# Reshaping a nanobody against a DUF386 protein

A tyrosine at the end of a strand marked this site on the target, a DUF386 domain-containing protein from a Bacillota bacterium. The starting nanobody's CDR2 and CDR3 converged on it. Every structure and binding outcome here was computed, and none was measured.

Target sequence: MKETDVIIDHISRWREALGFISDEGQFYDYLCKALQCFPDEGAVPLGNKGAKALVSAYTPGKKETLWEAHRKYYDLQFLVSGQERIGWAPLKGLTEEIPYDEEKDIAFYRGTGDFFLFRKEYFILLSPDEGHQPGLFTPGQTPVKKIVIKIPVAHIR

Starting nanobody: QVQLVESGGGLVQTGGSLRLSCAASGRTFFLDAMGWFRQAPGKEREFVSSINWDNDETFYANSVKGRFTISRDNAKNTVYLQMNSLKAEDTAVYYCAAALAFDIVRHLPTLWNYWGQGTQVTVSS

In silico complex, binder last:
Amino acid sequence: MKETDVIIDHISRWREALGFISDEGQFYDYLCKALQCFPDEGAVPLGNKGAKALVSAYTPGKKETLWEAHRKYYDLQFLVSGQERIGWAPLKGLTEEIPYDEEKDIAFYRGTGDFFLFRKEYFILLSPDEGHQPGLFTPGQTPVKKIVIKIPVAHIR
Amino acid sequence: QVQLVESGGGLVQTGGSLRLSCAASGRTFFLDAMGWFRQAPGKEREFVSSINWDNDETFYANSVKGRFTISRDNAKNTVYLQMNSLKAEDTAVYYCAAALAFDIVRHLPTLWNYWGQGTQVTVSS
Repeated sequence: MKETDVIIDHISRWREALGFISDEGQFYDYLCKALQCFPDEGAVPLGNKGAKALVSAYTPGKKETLWEAHRKYYDLQFLVSGQERIGWAPLKGLTEEIPYDEEKDIAFYRGTGDFFLFRKEYFILLSPDEGHQPGLFTPGQTPVKKIVIKIPVAHIR
Repeated sequence: QVQLVESGGGLVQTGGSLRLSCAASGRTFFLDAMGWFRQAPGKEREFVSSINWDNDETFYANSVKGRFTISRDNAKNTVYLQMNSLKAEDTAVYYCAAALAFDIVRHLPTLWNYWGQGTQVTVSS
């Protein structure tokens, strides 16, 4: 992956957007099943190469504060239902505010970036070089059902 | 950079009530959630309840719905757990926890960033 066009698209365009990822079909199959029947909240391994799915539901209501980023995994974020605002920014332009936590694979940053509407049946792929702010308030406050597939960095190279 | 201090634990009879408090201090502006976990001897730490900081949305484990109520005092950075109709199986060390990320999987303790030292709740039959 070279330069930073954020990958965001509808699941119907999965192959065109994410076909370069090894074993992407198993992630696609998992998300398709989730669209039929949202799984219990929790974490489950996907495949045998360290990927995992994190399943959560909440009402988007976060204020814009800190950006988060990960070092060991890409986030493939997917909304089964609802919508939320999400922030995106290149990490280079952000300033570390809370140092990296190795166990949780997360650090937090302050700075500016772009915000857009993230809707049901869309995915966003976020690399370790990108910060994000998920769960931001939207008018209407429809509950979100979200799956984040954590894909190890080695899996994508 | 965030300290959590629990209080309010103790010994109570079955059917009784207790109110736990957790005061947060330090760099609390960035917290997205606070909540409670509990751990009985020989069991894993389990989710009890949480409240999202910006919209006050609350969540409860099925085993405590209708009996426990989480609330907060924004001015004091304090979260409360009102525990009513206590049962023997509620006996545990109760831990306050806080999270920096909003879209976490609530029942996974590894996704919570800060923890208190715990307060013992004992329900005698």

Numbering runs sequentially along each chain, without an antibody scheme.

## 1. A101R + H107N + L111Q

Following these CDR3 substitutions, the nanobody was predicted to bind more tightly than the starting design. A101 had only grazed the target's E68, I106 and F108, whereas arginine lay against them and formed a salt bridge with E68. N107 replaced histidine's packing against target E41 with a hydrogen bond to its backbone, and Q111 stayed peripheral. Arginine plausibly helped, though its contribution was not isolated. This variant became the current lead, carrying all three substitutions forward.

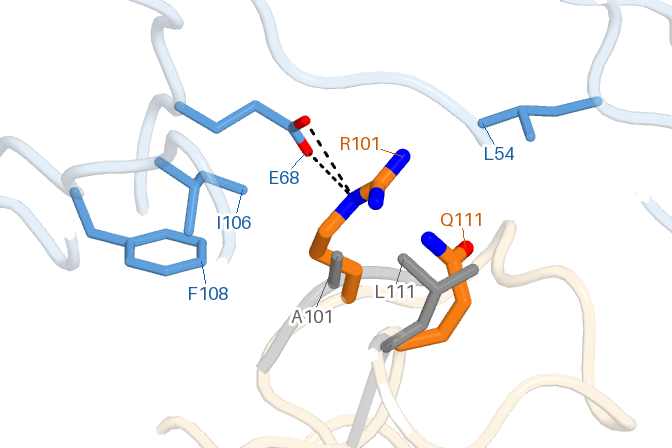
A101R and L111Q beside target L54, E68, I106 and F108, with old side chains gray, new ones orange and target residues blue. The close-ups each come from a single predicted structure, whose polar contacts are dashed; the discussion ignores those that don't recur across predictions.

## 2. L100M + V105W + N113W

This combination weakened predicted affinity sharply relative to the current lead. M100 kept leucine's contacts with target I98 and F108, W105 added target A43 to valine's G42 and L54, and W113 settled against target K104 and F108. However, the binder's F59 lost target Y58, and its D103 lost target P134. The tryptophans may have gained their contacts by displacing the rest of the interface.

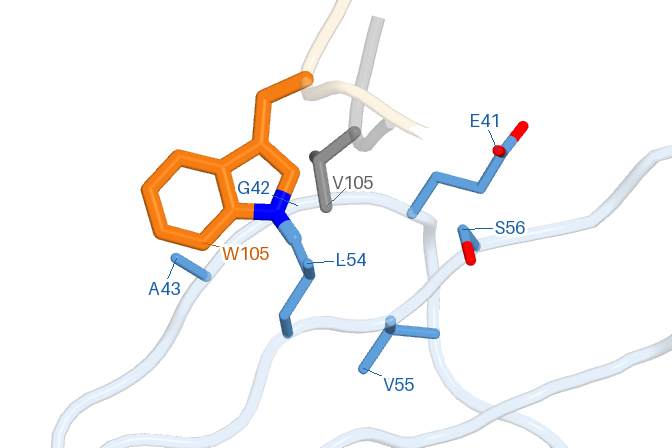
V105W beside target G42, A43 and L54.

## 3. D54Y + R101Y

When these tyrosines went into the binder, modelled affinity fell steeply. D54 in CDR2 had rested against target K62 and K63, hydrogen-bonding to the latter's backbone, while R101 had paired with target E68. The variant could not be placed reliably, so its contacts were unknown. Lost charge or poorly fitting rings could have been responsible.

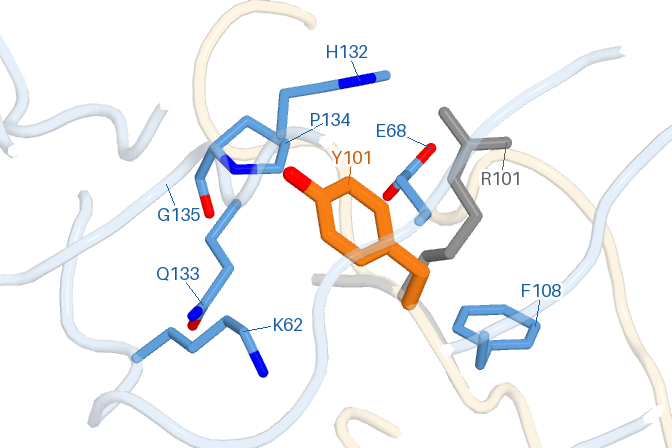
R101Y, overlaid on the current lead's pose, near target K62, E68, F108 and P134.

## 4. F29A + T110Y + Y114R

After these substitutions, the nanobody was expected to bind far less tightly. The original side chains had only brushed the target's T65, K104 and I98, respectively, and the variant had no dependable binding orientation. Such light contacts did not explain so large a loss.

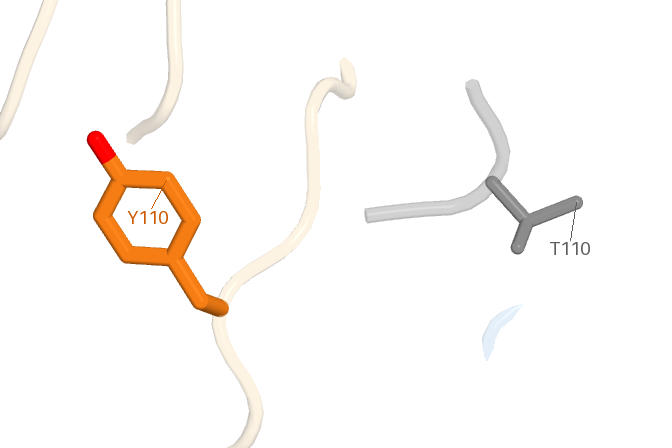
T110Y, overlaid on the current lead's pose, with no target residue close enough to draw.

## 5. R27Y + D103W + V105Y

These aromatic substitutions greatly weakened computed affinity. Y27 offered target E97 a hydrogen bond in place of a salt bridge. W103 reached target K62 but gave up aspartate's salt bridge to target K146 and its packing against Y58, while Y105 kept target L54 and lost G42. The binder's F102 also slipped off target P60 and G61, suggesting that the larger rings disturbed how CDR3 sat.

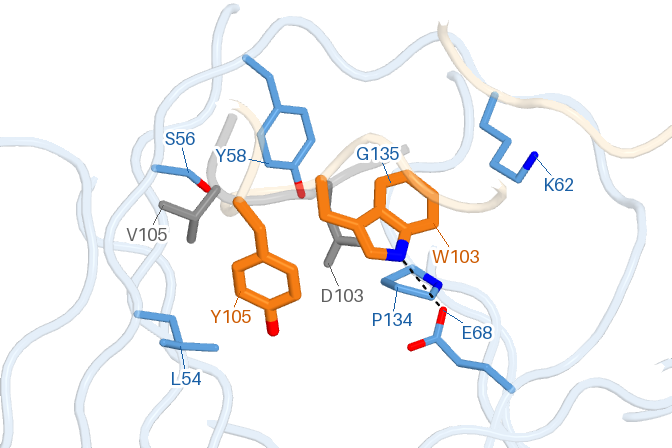
D103W and V105Y among target L54, Y58, K62 and P134.

## 6. N52S + V105A + L108I

With these substitutions in place, predicted affinity fell. S52 in CDR2 lost asparagine's glancing contact with target Y58. A105 only skimmed the surface where valine had fitted against target G42 and L54, although I108 made firmer contact with target G42 and A43. Since both larger and smaller residues at binder position 105 had accompanied losses, valine's size may have suited this patch.

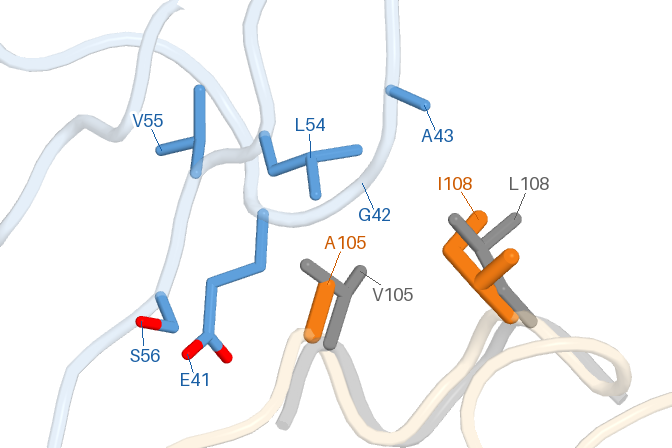
V105A and L108I near target G42, A43, L54 and V55.

## 7. R101I + Y114D

Following this pair, the nanobody was predicted to bind much less tightly. Isoleucine could not reproduce arginine's salt bridge to target E68, and aspartate put a charge where Y114 had lightly touched the target's hydrophobic I98. Either might have mattered, but the modelled complex was too uncertain to show new contacts.

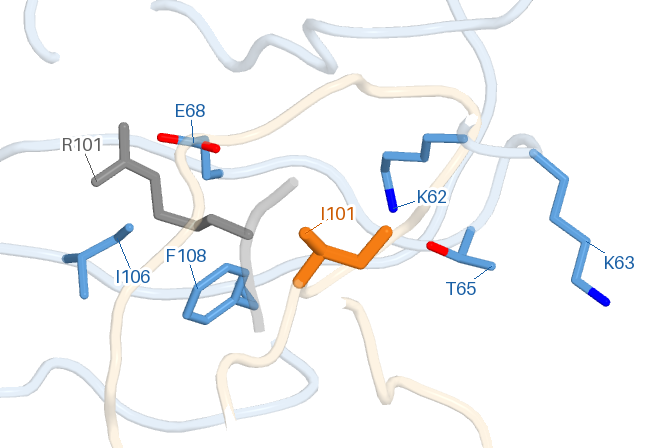
R101I, overlaid on the current lead's pose, near target E68, I106 and F108.

## 8. F30I + R106V + T110D

This set left predicted affinity about where it was. In CDR1, I30 traded phenylalanine's contacts with target L66 and E97 for I98. V106 lost arginine's salt bridge to target E41 and hydrogen bond to the A57 backbone, while D110, like threonine, only grazed target K104. New packing elsewhere, including binder E57 against target Y58, may have compensated. The current lead stayed unchanged.

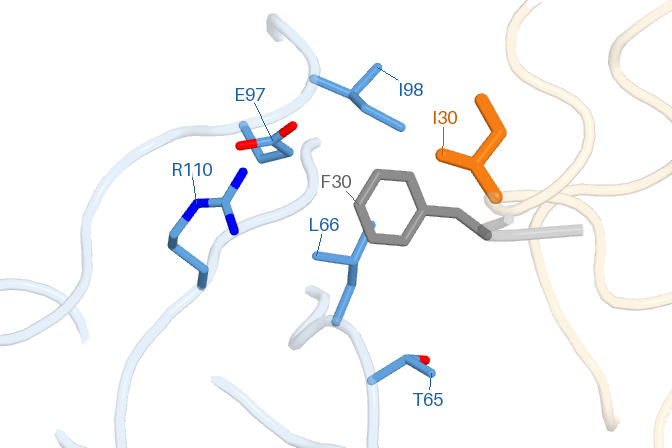
F30I beside target L66, E97 and I98.

## 9. D32S + R101G + R106V

When these substitutions were introduced, computed affinity roughly held. S32 in CDR1 still touched target K62, but the salt bridges to the target's K62, E68 and E41 were all gone. Meanwhile, binder E57 gained target Y58 and binder F102 gained target G135. R101 therefore appeared dispensable in this setting, perhaps because glycine left room where a ring or branched side chain would crowd. None of these substitutions was kept.

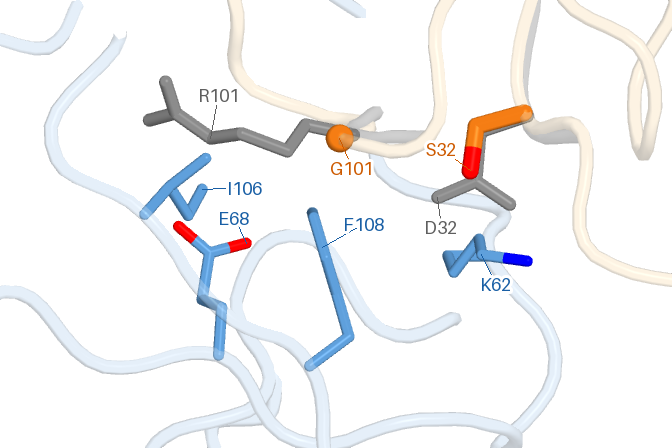
R101G and D32S near target K62, E68, I106 and F108.

## 10. D103V + V105Y + R106A

After these CDR3 substitutions, the nanobody was expected to bind far more weakly. They removed the charges that had paired with target K146 and E41, and put a ring where valine had met target G42 and L54. No trustworthy placement emerged. Because losing R106 had been tolerated before, binder positions 103 and 105 were the likelier causes.

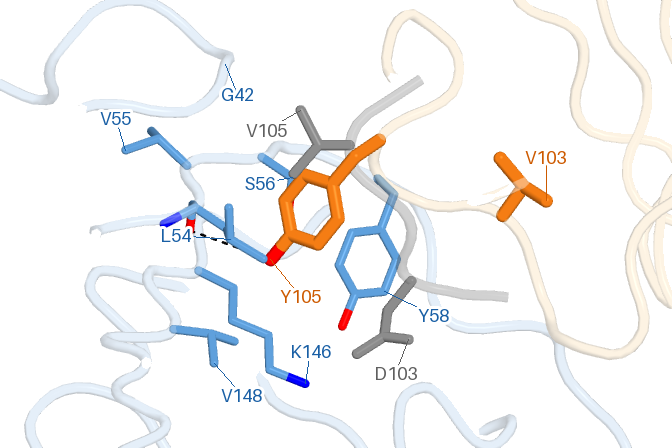
V105Y and D103V with target G42, L54, Y58 and K146.

## 11. I104F + V105L

These larger hydrophobic side chains weakened modelled affinity. F104 lost isoleucine's faint contact with target S56, while L105 retained target G42 and L54 and added A43. The contacts alone did not explain the decline, although reaching A43 from binder position 105 had also failed to pay off in the tryptophan variant.

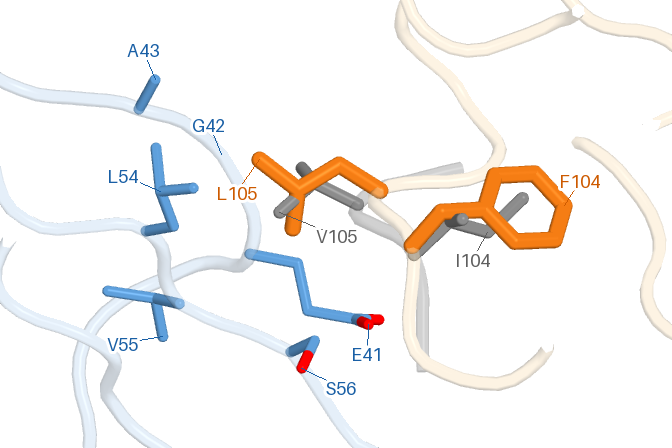
V105L and I104F near target G42, A43, L54 and S56.

## 12. F30L + D32E

With this CDR1 pair in the binder, predicted affinity held about level. L30 kept target L66 and exchanged E97 for I98. The longer E32 preserved the salt bridge to target K62 and added a hydrogen bond to T65. Other contacts came and went, including the loss of binder F59 from target Y58, so the changes may have cancelled. The pair was not carried forward.

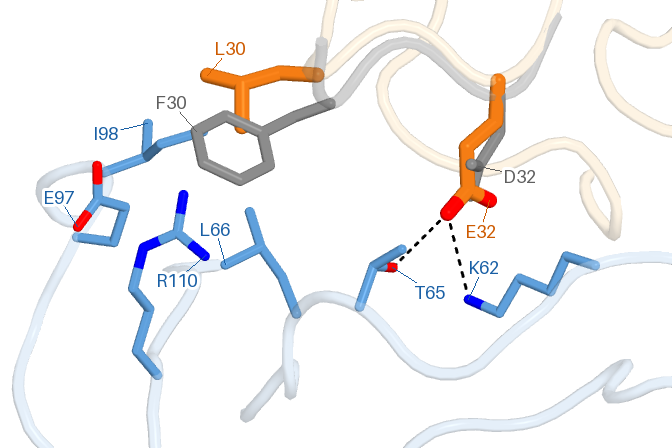
F30L and D32E beside target K62, T65, L66, E97 and I98.

## 13. R101F + D103Q + L108Y

Following these substitutions, the nanobody was predicted to bind much more weakly. F101 retained packing against target I106 and F108 but lost the E68 salt bridge. Q103 made no lasting contact where aspartate had engaged target Y58, P134 and K146. Y108 reached target A43, but binder F102 left target P60 and G61. Added packing apparently could not make up for disrupting the centre of CDR3.

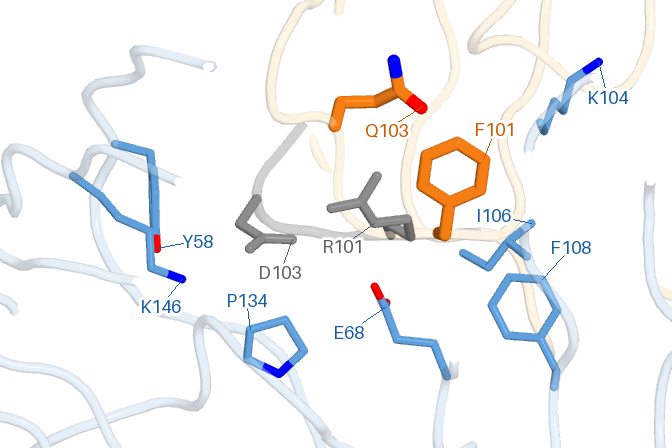
R101F and D103Q among target Y58, E68, I106, F108 and K146.

## 14. N55Q + F59I + R106M

This combination lowered computed affinity. In CDR2, N55 had hydrogen-bonded to the backbone of target T59, whereas the longer glutamine bonded to the target's P60 backbone and Q141. I59 lost phenylalanine's contact with target Y58, and M106 lost arginine's links to target E41 and A57. Given the earlier tolerance of R106V, the CDR2 substitutions seemed the more probable cause.

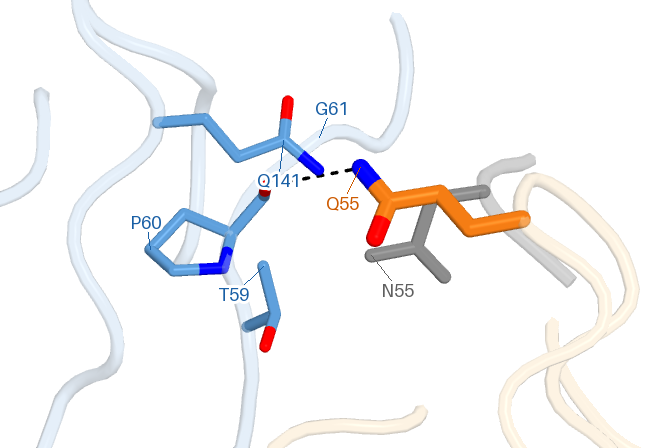
N55Q beside target T59, P60, G61 and Q141.

## 15. F59I + F102Y + D103N

When these substitutions went in, predicted affinity dropped. Y102, with its added hydroxyl, made hydrogen bonds to the backbone of target G61, K62 and G135. However, I59 again lost target Y58. N103 removed aspartate's unfavorable charge near target E68, but also its salt bridge to K146 and contact with P134. Those losses may have outweighed the new hydrogen bonds, and tyrosine's own effect remained unresolved.

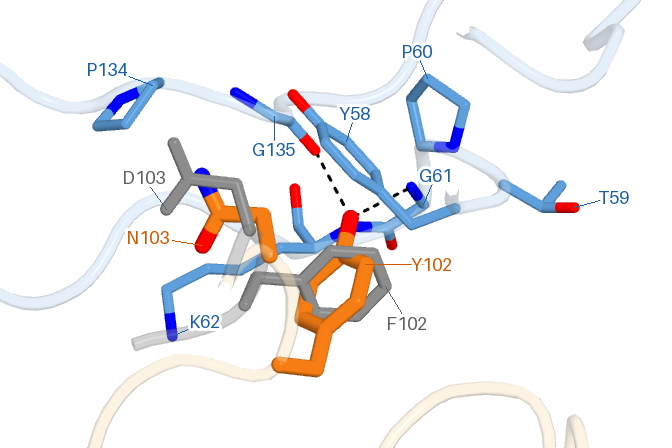
F102Y and D103N near target Y58, G61, K62, P134 and G135.

## 16. N52L + F102L + R106F

After this set, the nanobody was expected to bind far less tightly. F102 had nestled against target Y58 and the P60 to K62 loop, N52 had grazed that same tyrosine, and R106 had paired with target E41. Leucine may have been a poor replacement for the flat ring, but without a reliable model of the complex that remained conjecture.

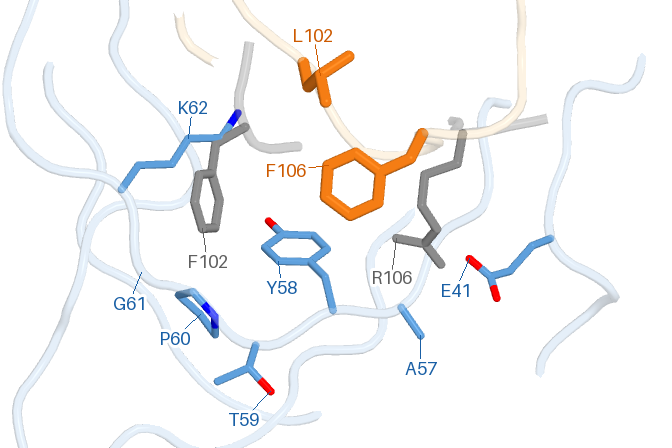
F102L and R106F with target E41, A57, Y58, P60 and K62.

## 17. D54G + T110D

This pair improved predicted affinity. G54 gave up aspartate's contacts with target K62 and K63 and only brushed G61, while D110 stayed at the fringe of target K104. Elsewhere, binder F29 settled against target T65 and binder F102 against target G135. Glycine may have let CDR2 relax, or aspartate may have felt the nearby lysine's attraction. T110D had appeared in a neutral variant, but neither substitution was tested alone. Both were kept in the new current lead.

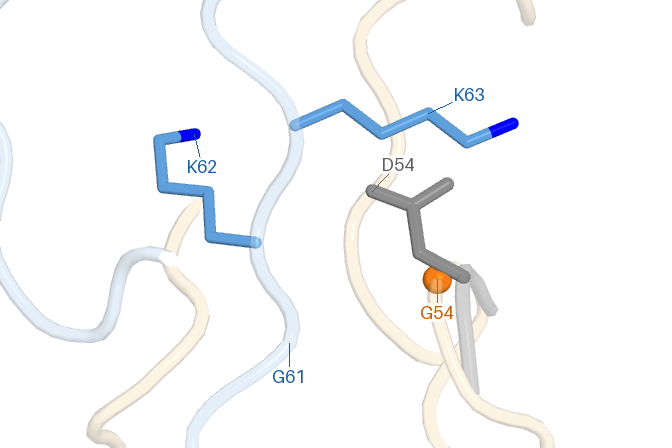
D54G beside target G61, K62 and K63.

## What the predictions favored

The best design was variant 17, carrying D54G + A101R + H107N + T110D + L111Q. It had a confidently modelled interface and was predicted to bind more tightly than the start.

Final nanobody: QVQLVESGGGLVQTGGSLRLSCAASGRTFFLDAMGWFRQAPGKEREFVSSINWGNDETFYANSVKGRFTISRDNAKNTVYLQMNSLKAEDTAVYYCAAALRFDIVRNLPDQWNYWGQGTQVTVSS

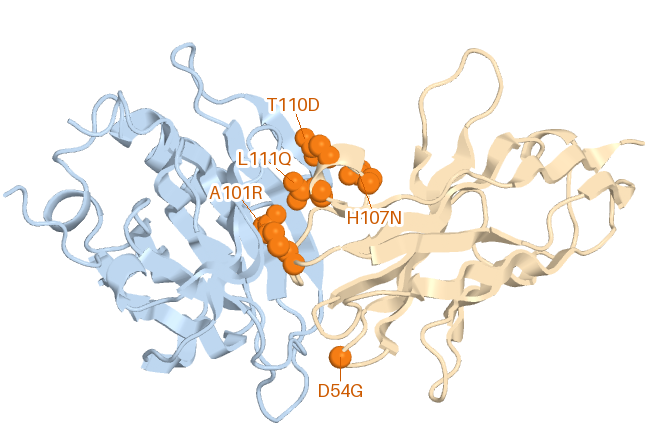
The final complex, with the target pale blue, the binder pale orange and side chains that differ from the start as orange spheres.

Because substitutions always came in groups, the preferences at each position were inferences. CDR3 carried the centre of the interface, where the predictions favored an aromatic F102 against target Y58 and the adjoining loop, an acidic D103 facing target K146, and a compact V105 on target G42 and L54. Hydrophobic L100 covered target I98 and F108. Beside it, arginine at 101 suited target E68, although glycine was tolerated.

CDR2 supported this centre with aromatic F59 on target Y58 and polar N55 and E57 hydrogen-bonding to target T59, while binder position 54 needed no side chain. CDR1 paired R27 with target E97 and D32 with target K62. There was some latitude in the binder: position 30 accepted other hydrophobic residues, 32 accepted serine or glutamate, and 106 accepted valine.

The predictions argued against removing the binder's charge at 103, resizing 105, losing the rings at 59 or 102, and placing an aromatic residue or isoleucine at 101. Overall, they favored matched charges and a close fit around target Y58 over added bulk.